# Designing a minibinder against a MalT-like TPR protein

The target is a MalT-like TPR region domain-containing protein from Actinomycetes. Its site is mostly helical and mixes charged side chains with hydrophobic patches.

Target sequence: MLDEMQREATELFQAGEYTHALAEFSVLREIRARREGPYSLMCLCNLHDVIRCLVHLGKWEACEPLCRDLLAKYMFTHGPTDPDTVDVVGHMATTLSGLGRHTEAAELYGRTADALAAAGQHRKALVMRDAAAAALAGAPTARP

Starting binder, 74 residues: MSLKDRASEIIKRAFRLAADEDADDEEIIEVLEELKEVYDELLDGKGSDEFSRLEYFDAIFEAEKYIRFLEAKL

In silico complex, binder last:
Amino acid sequence: MLDEMQREATELFQAGEYTHALAEFSVLREIRARREGPYSLMCLCNLHDVIRCLVHLGKWEACEPLCRDLLAKYMFTHGPTDPDTVDVVGHMATTLSGLGRHTEAAELYGRTADALAAAGQHRKALVMRDAAAAALAGAPTARP
Amino acid sequence: MSLKDRASEIIKRAFRLAADEDADDEEIIEVLEELKEVYDELLDGKGSDEFSRLEYFDAIFEAEKYIRFLEAKL
């Protein structure tokens, strides 16, 4: 059952077993692409899951095209302030920073912060503005 | 207990509860209350030095996701 597979993969992700979770989410994505189509909501959710694993694994080159594709789709279907869109912005910006493209990461964070502020989500906007500043500083990952 | 540990524990509880078709409303409400407290602390920047940027975004995203999901179960 796809729901049970999704649950198991999520447990692996929460345990920090990103390589194993990636394998499981990739299988789920393939199955849902065949059953529901590659652009169905559930297939896109699994693409999101795959991206989350790749970002944690530091697979920047693999992650960048997937993030770009999903972000474009979420911007169209969900809009710029939806929690899913904002999360993928974080993944895209992290990927860009991993590739040394720090100015692009900061610009993406900044545009997202502006959208959140315009929607009245000021605390989330501040989180994004702080991330933009950190991206420009070239901050180490776990230590400011 | 650190905010990072609290977030990890309540998110895991929320995940298990979200997957439980027979979840008790009182337990859902209890978990929601704590999850919202953690979410507010995360957004206020509390404990931010405990997280990498990626871990911080994950915690915020998952907390918000399960708040929405559990509220819908009620």

Binder helix 1 lies against target R7, T10, E11 and Q14, helix 2 meets target R123, and helix 3 spans a surface that includes target R52, P83 and V127. All structures and binding outcomes here are computed, with no experiment behind them. Every substitution is in the binder.

## Trial 1: A19S, L54M, D58V, E64D

Do A19S, L54M, D58V and E64D do anything to predicted binding? Yes, they weaken it greatly.

Originally, binder A19 grazes target R7, L54 rests on target V55 and H56, and D58 and E64 form salt bridges with target R52 and K124, respectively. Valine cannot make a salt bridge, which may contribute, but the variant cannot be placed reliably.

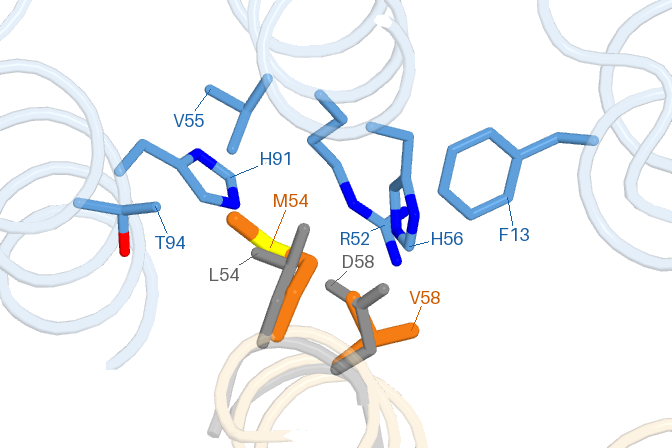
D58V and L54M overlaid on the earlier pose near target R52, V55 and H56, with old side chains gray, new ones orange and target residues blue. Only one of the repeated predictions is pictured each time, with dashes for its possible hydrogen bonds; only those that persist from model to model count as bonds in the text.

## Trial 2: L43I

Up, down or flat: predicted binding after L43I? Down.

Leucine on helix 2 lies against target R123, while isoleucine also reaches target K124 and V127. The added contacts do not explain the loss; branching near the backbone may suit this helix less well.

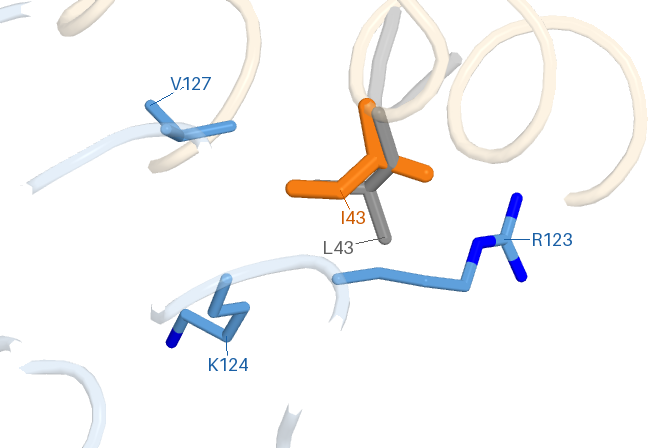
L43I beside target R123, K124 and V127.

## Trial 3: F15W, L43I, R53E, F57E

Good or bad for modelled binding: F15W, L43I, R53E and F57E? Very bad.

No dependable pose emerges. Binder F15 originally covers target R7, T10, E11 and Q14, and F57 nestles against target G90, Y109, V127 and M128. A charge in that largely nonpolar patch could be costly, though L43I is already unfavorable alone.

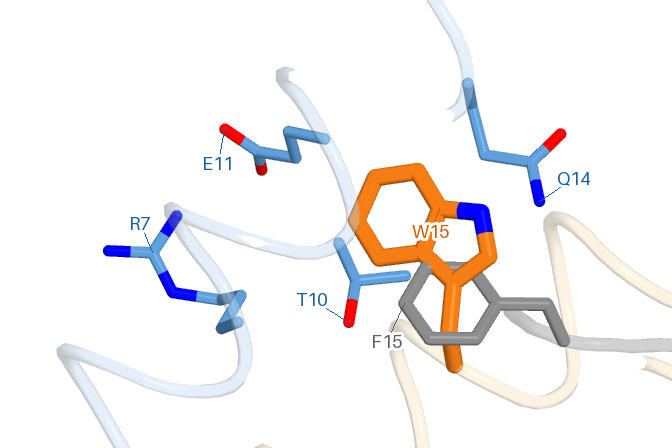
F15W with target R7, T10, E11 and Q14.

## Trial 4: Y39F, R53Y, L54F, F57H

Is the binder expected to be worse after Y39F, R53Y, L54F and F57H than the best design so far? Yes, far worse.

The new Y53 and F54 reach more of the target, and position 39 still only brushes target K124. However, H57 gives up phenylalanine's close packing, and binder D58 loses its hydrogen bond to target H56. These losses may outweigh the additions.

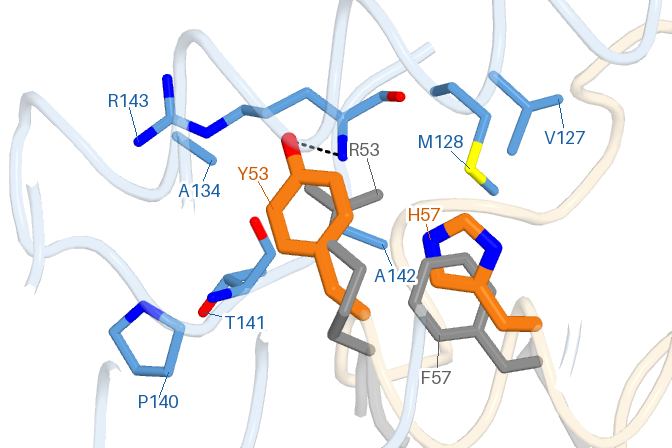
R53Y and F57H near target V127, M128, T141 and R143.

## Trial 5: D40S, L43S, R53Q, E62Q

Is the binder predicted to bind better with D40S, L43S, R53Q and E62Q? No, much worse.

Binder D40 and L43 originally hold target R123 through charge and packing, while E62 pairs with target R52. Removing both acids and shrinking the leucine plausibly loosens these attachments, but the new pose is too uncertain to tell.

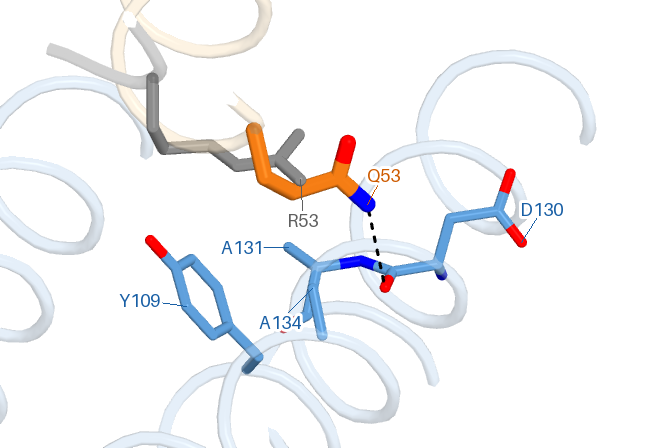
R53Q near target Y109, D130 and A131.

## Trial 6: D40Q

Does D40Q affect how the binder binds the target? It seems to: predicted binding weakens sharply.

The salt bridge to target R123 becomes a glancing touch, and binder K12 loses contact with target Q14. Glutamine is both neutral and longer than aspartate, so this trial cannot separate charge from fit.

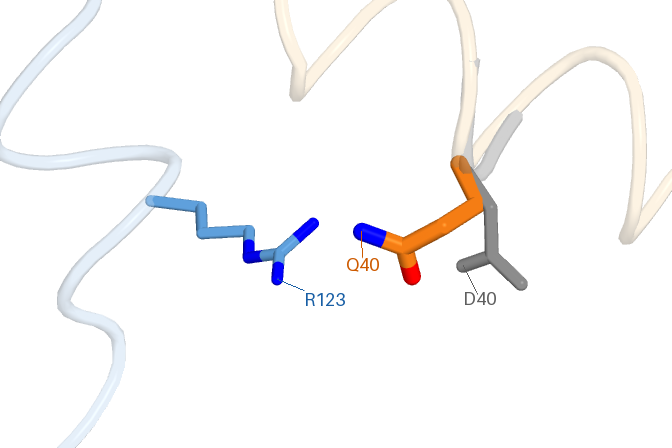
D40Q beside target R123.

## Trial 7: E62D

Does E62D do anything to computed binding at all? Yes, it strengthens it.

On helix 3, aspartate keeps the salt bridge to target R52 without glutamate's packing against it, and binder A19 settles against target R7. The shorter acid may let the binder seat more comfortably. E62D is carried forward, replacing the start as the best design so far.

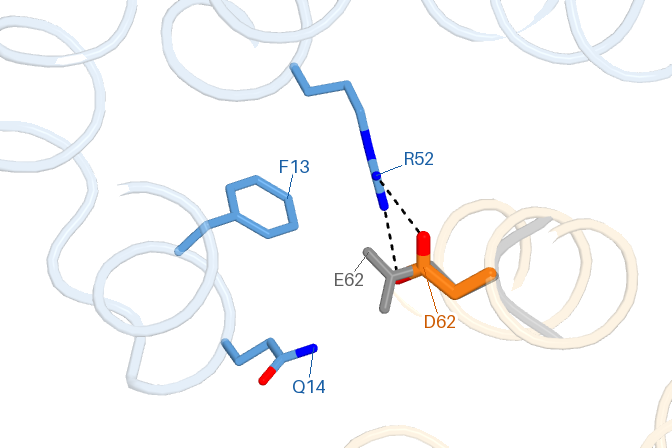
E62D with target F13, Q14 and R52.

## Trial 8: K12F, D20R, S52D, R53P

Up, down or flat: expected binding after K12F, D20R, S52D and R53P? Down, by a lot.

Binder F12 loses lysine's contact with target Q14, and loop residues R20 and D52 find no lasting partner. Position 53 shifts from target A131 to P140 and T141. Proline may disturb helix 3, where binder Y56 and F57 both lose packing.

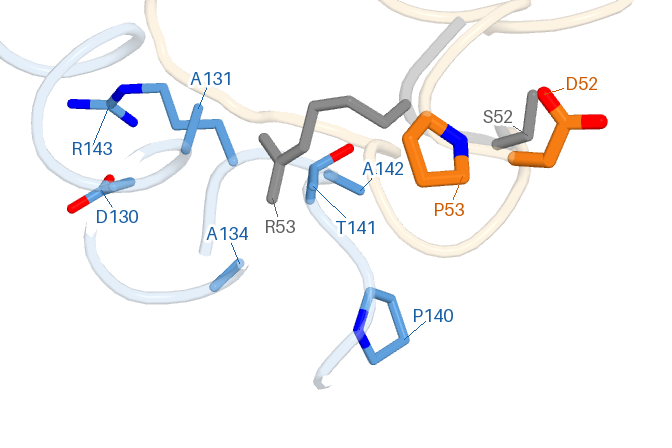
R53P and S52D near target A131, P140 and T141.

## Trial 9: R16Q, F57L, D62M, R68N

Good or bad for predicted binding: R16Q, F57L, D62M and R68N? Very bad.

Methionine forfeits the salt bridge to target R52, a plausible cost. Binder L57 keeps target Y109 but loses G90 and M128, N68 only skims target P83, and position 16 stays off the interface. No single cause is isolated.

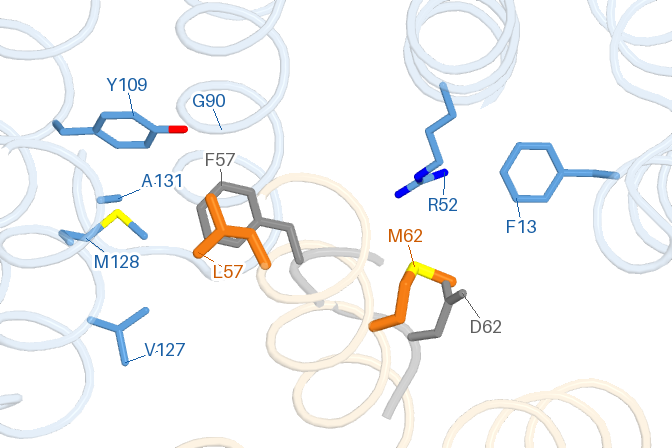
F57L and D62M with target R52, G90, Y109 and M128.

## Trial 10: K12T, D40E, R53V, I60L

Is modelled binding worse after K12T, D40E, R53V and I60L than in the best design so far? Yes, it is worse.

Binder E40 preserves the salt bridge to target R123, and position 60 remains marginal. The shorter T12 and V53 lose packing against target Q14 and A131, respectively, which may contribute.

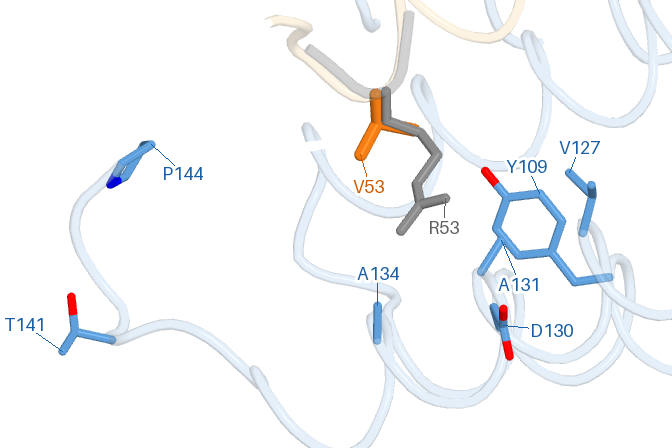
R53V near target Y109, V127 and A131.

## Trial 11: F15K

Is the binder expected to bind better with F15K? No, far worse.

Phenylalanine lies across target R7, T10, E11 and Q14, whereas lysine holds none of them steadily, even the acidic E11. This polar stretch apparently favors a broad ring over the carbon portions of its side chains.

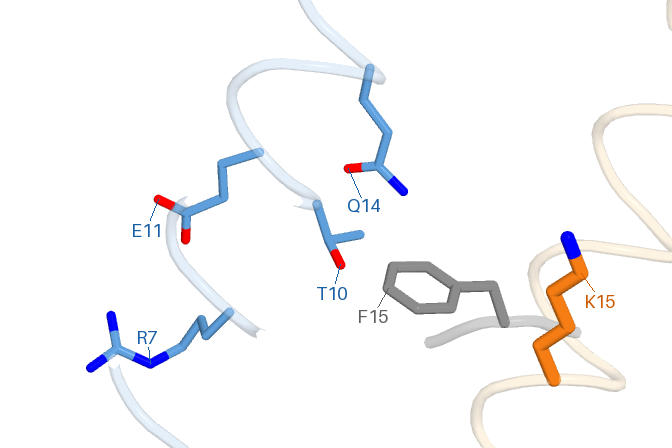
F15K with target R7, T10, E11 and Q14.

## Trial 12: S52D

Does S52D affect predicted binding? It doesn't appear to.

In the best design so far, this loop serine has no stable partner, and aspartate merely grazes target A142. The position seems peripheral, and serine stays.

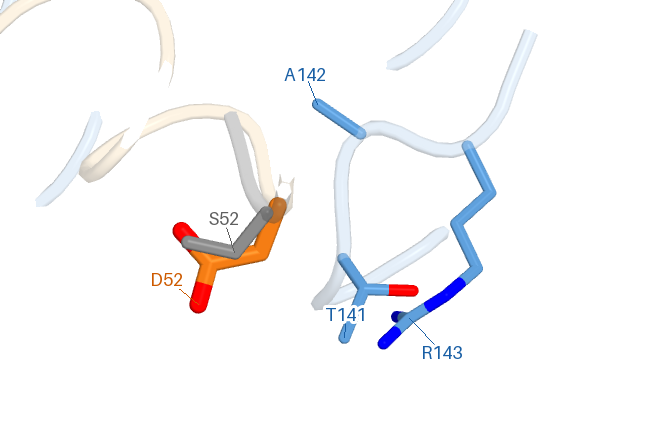
S52D near target T141, A142 and R143.

## Trial 13: D40N

Does D40N do anything to modelled binding? Not really, it's about neutral.

A hydrogen bond to target R123 replaces the salt bridge. Asparagine matches aspartate's length, so the contrast with D40Q suggests that geometry matters more than charge here. D40 is kept.

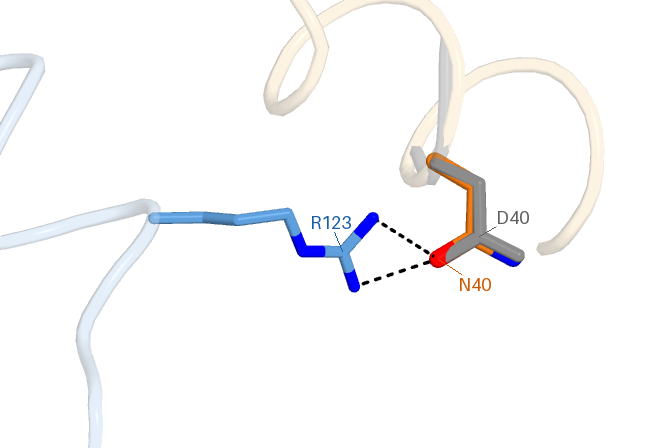
D40N beside target R123.

## Trial 14: L43V, L54K, D58K, F61L

Up, down or flat: computed binding after L43V, L54K, D58K and F61L? Steeply down.

Beforehand, binder F61 sits among target H48, R52, P83, D84 and D87, and D58 pairs with target R52. Leucine may underfill that site, K58 may repel the arginine, and K54 brings charge toward target V55. Without a trustworthy pose, these remain guesses.

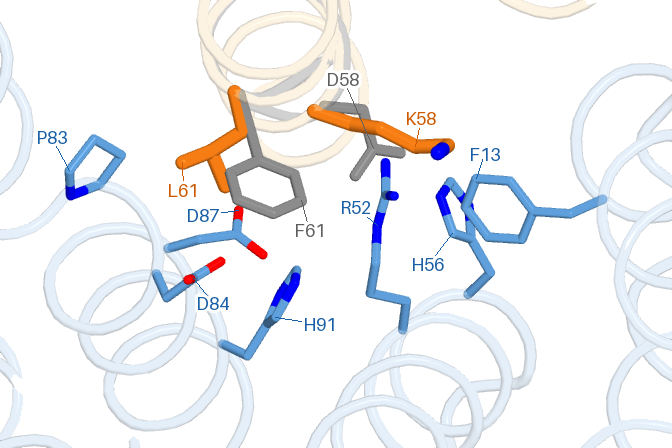
F61L and D58K overlaid on the earlier pose near target R52, H56, P83 and D87.

## Trial 15: S48E, D49G, R53Q, F57M

Good or bad for expected binding: S48E, D49G, R53Q and F57M? Bad.

Binder M57 retains target M128 but loses G90 and Y109, while Q53 hardly reaches target A131. Thinner packing may be responsible, though the loop substitutions could matter without touching the target.

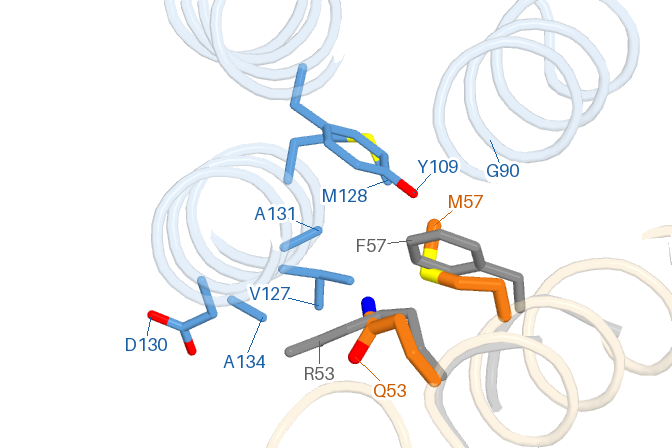
F57M and R53Q near target G90, Y109, M128 and A131.

## Trial 16: S48R, R53Q, F57Q, A63S

Is the binder worse after S48R, R53Q, F57Q and A63S than the best design so far? No, it is predicted to bind better.

Binder Q57 keeps target G90 but loses Y109 and M128, Q53 makes only light contact, and R48 and S63 have no steady target partners. The contacts do not explain the gain, and no substitution can take sole credit. All four are carried forward.

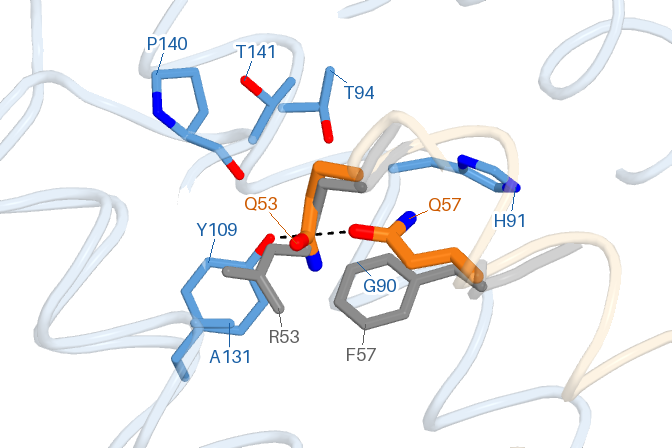
F57Q and R53Q near target G90, H91, Y109 and A131.

## The resulting design

The best design overall combines S48R, R53Q, F57Q, E62D and A63S. It has a confidently modelled interface and is predicted to bind better than the start.

Final sequence: MSLKDRASEIIKRAFRLAADEDADDEEIIEVLEELKEVYDELLDGKGRDEFSQLEYQDAIFDSEKYIRFLEAKL

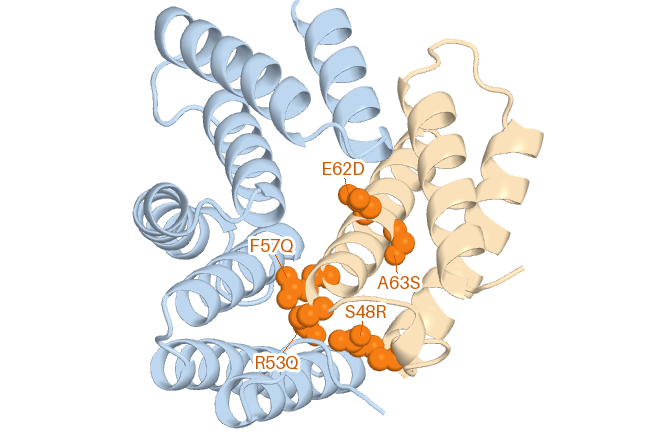
The whole final complex, with the target pale blue, the binder pale orange and side chains that differ from the start as orange spheres.

## What this target wants from a binder

The clearest predictions favor phenylalanine at binder position 15, across target R7, T10, E11 and Q14, and a short acid at 62, facing target R52. Beside target R123, they favor leucine at 43 and a short polar side chain, aspartate or asparagine, at 40.

The modelled interface also retains hydrophobic L54 against target V55 and H56, aromatic F61 beside target P83, and the acids D44, D58 and E64, paired with target R123, R52 and K124, respectively. None of these is tested alone. Binder position 57 need not be aromatic, since glutamine serves there alongside its accompanying substitutions.

The predictions argue against F15K, D40Q and L43I and, less directly, against removing the acids that face target R52. Extra contacts alone are no promise of stronger predicted binding.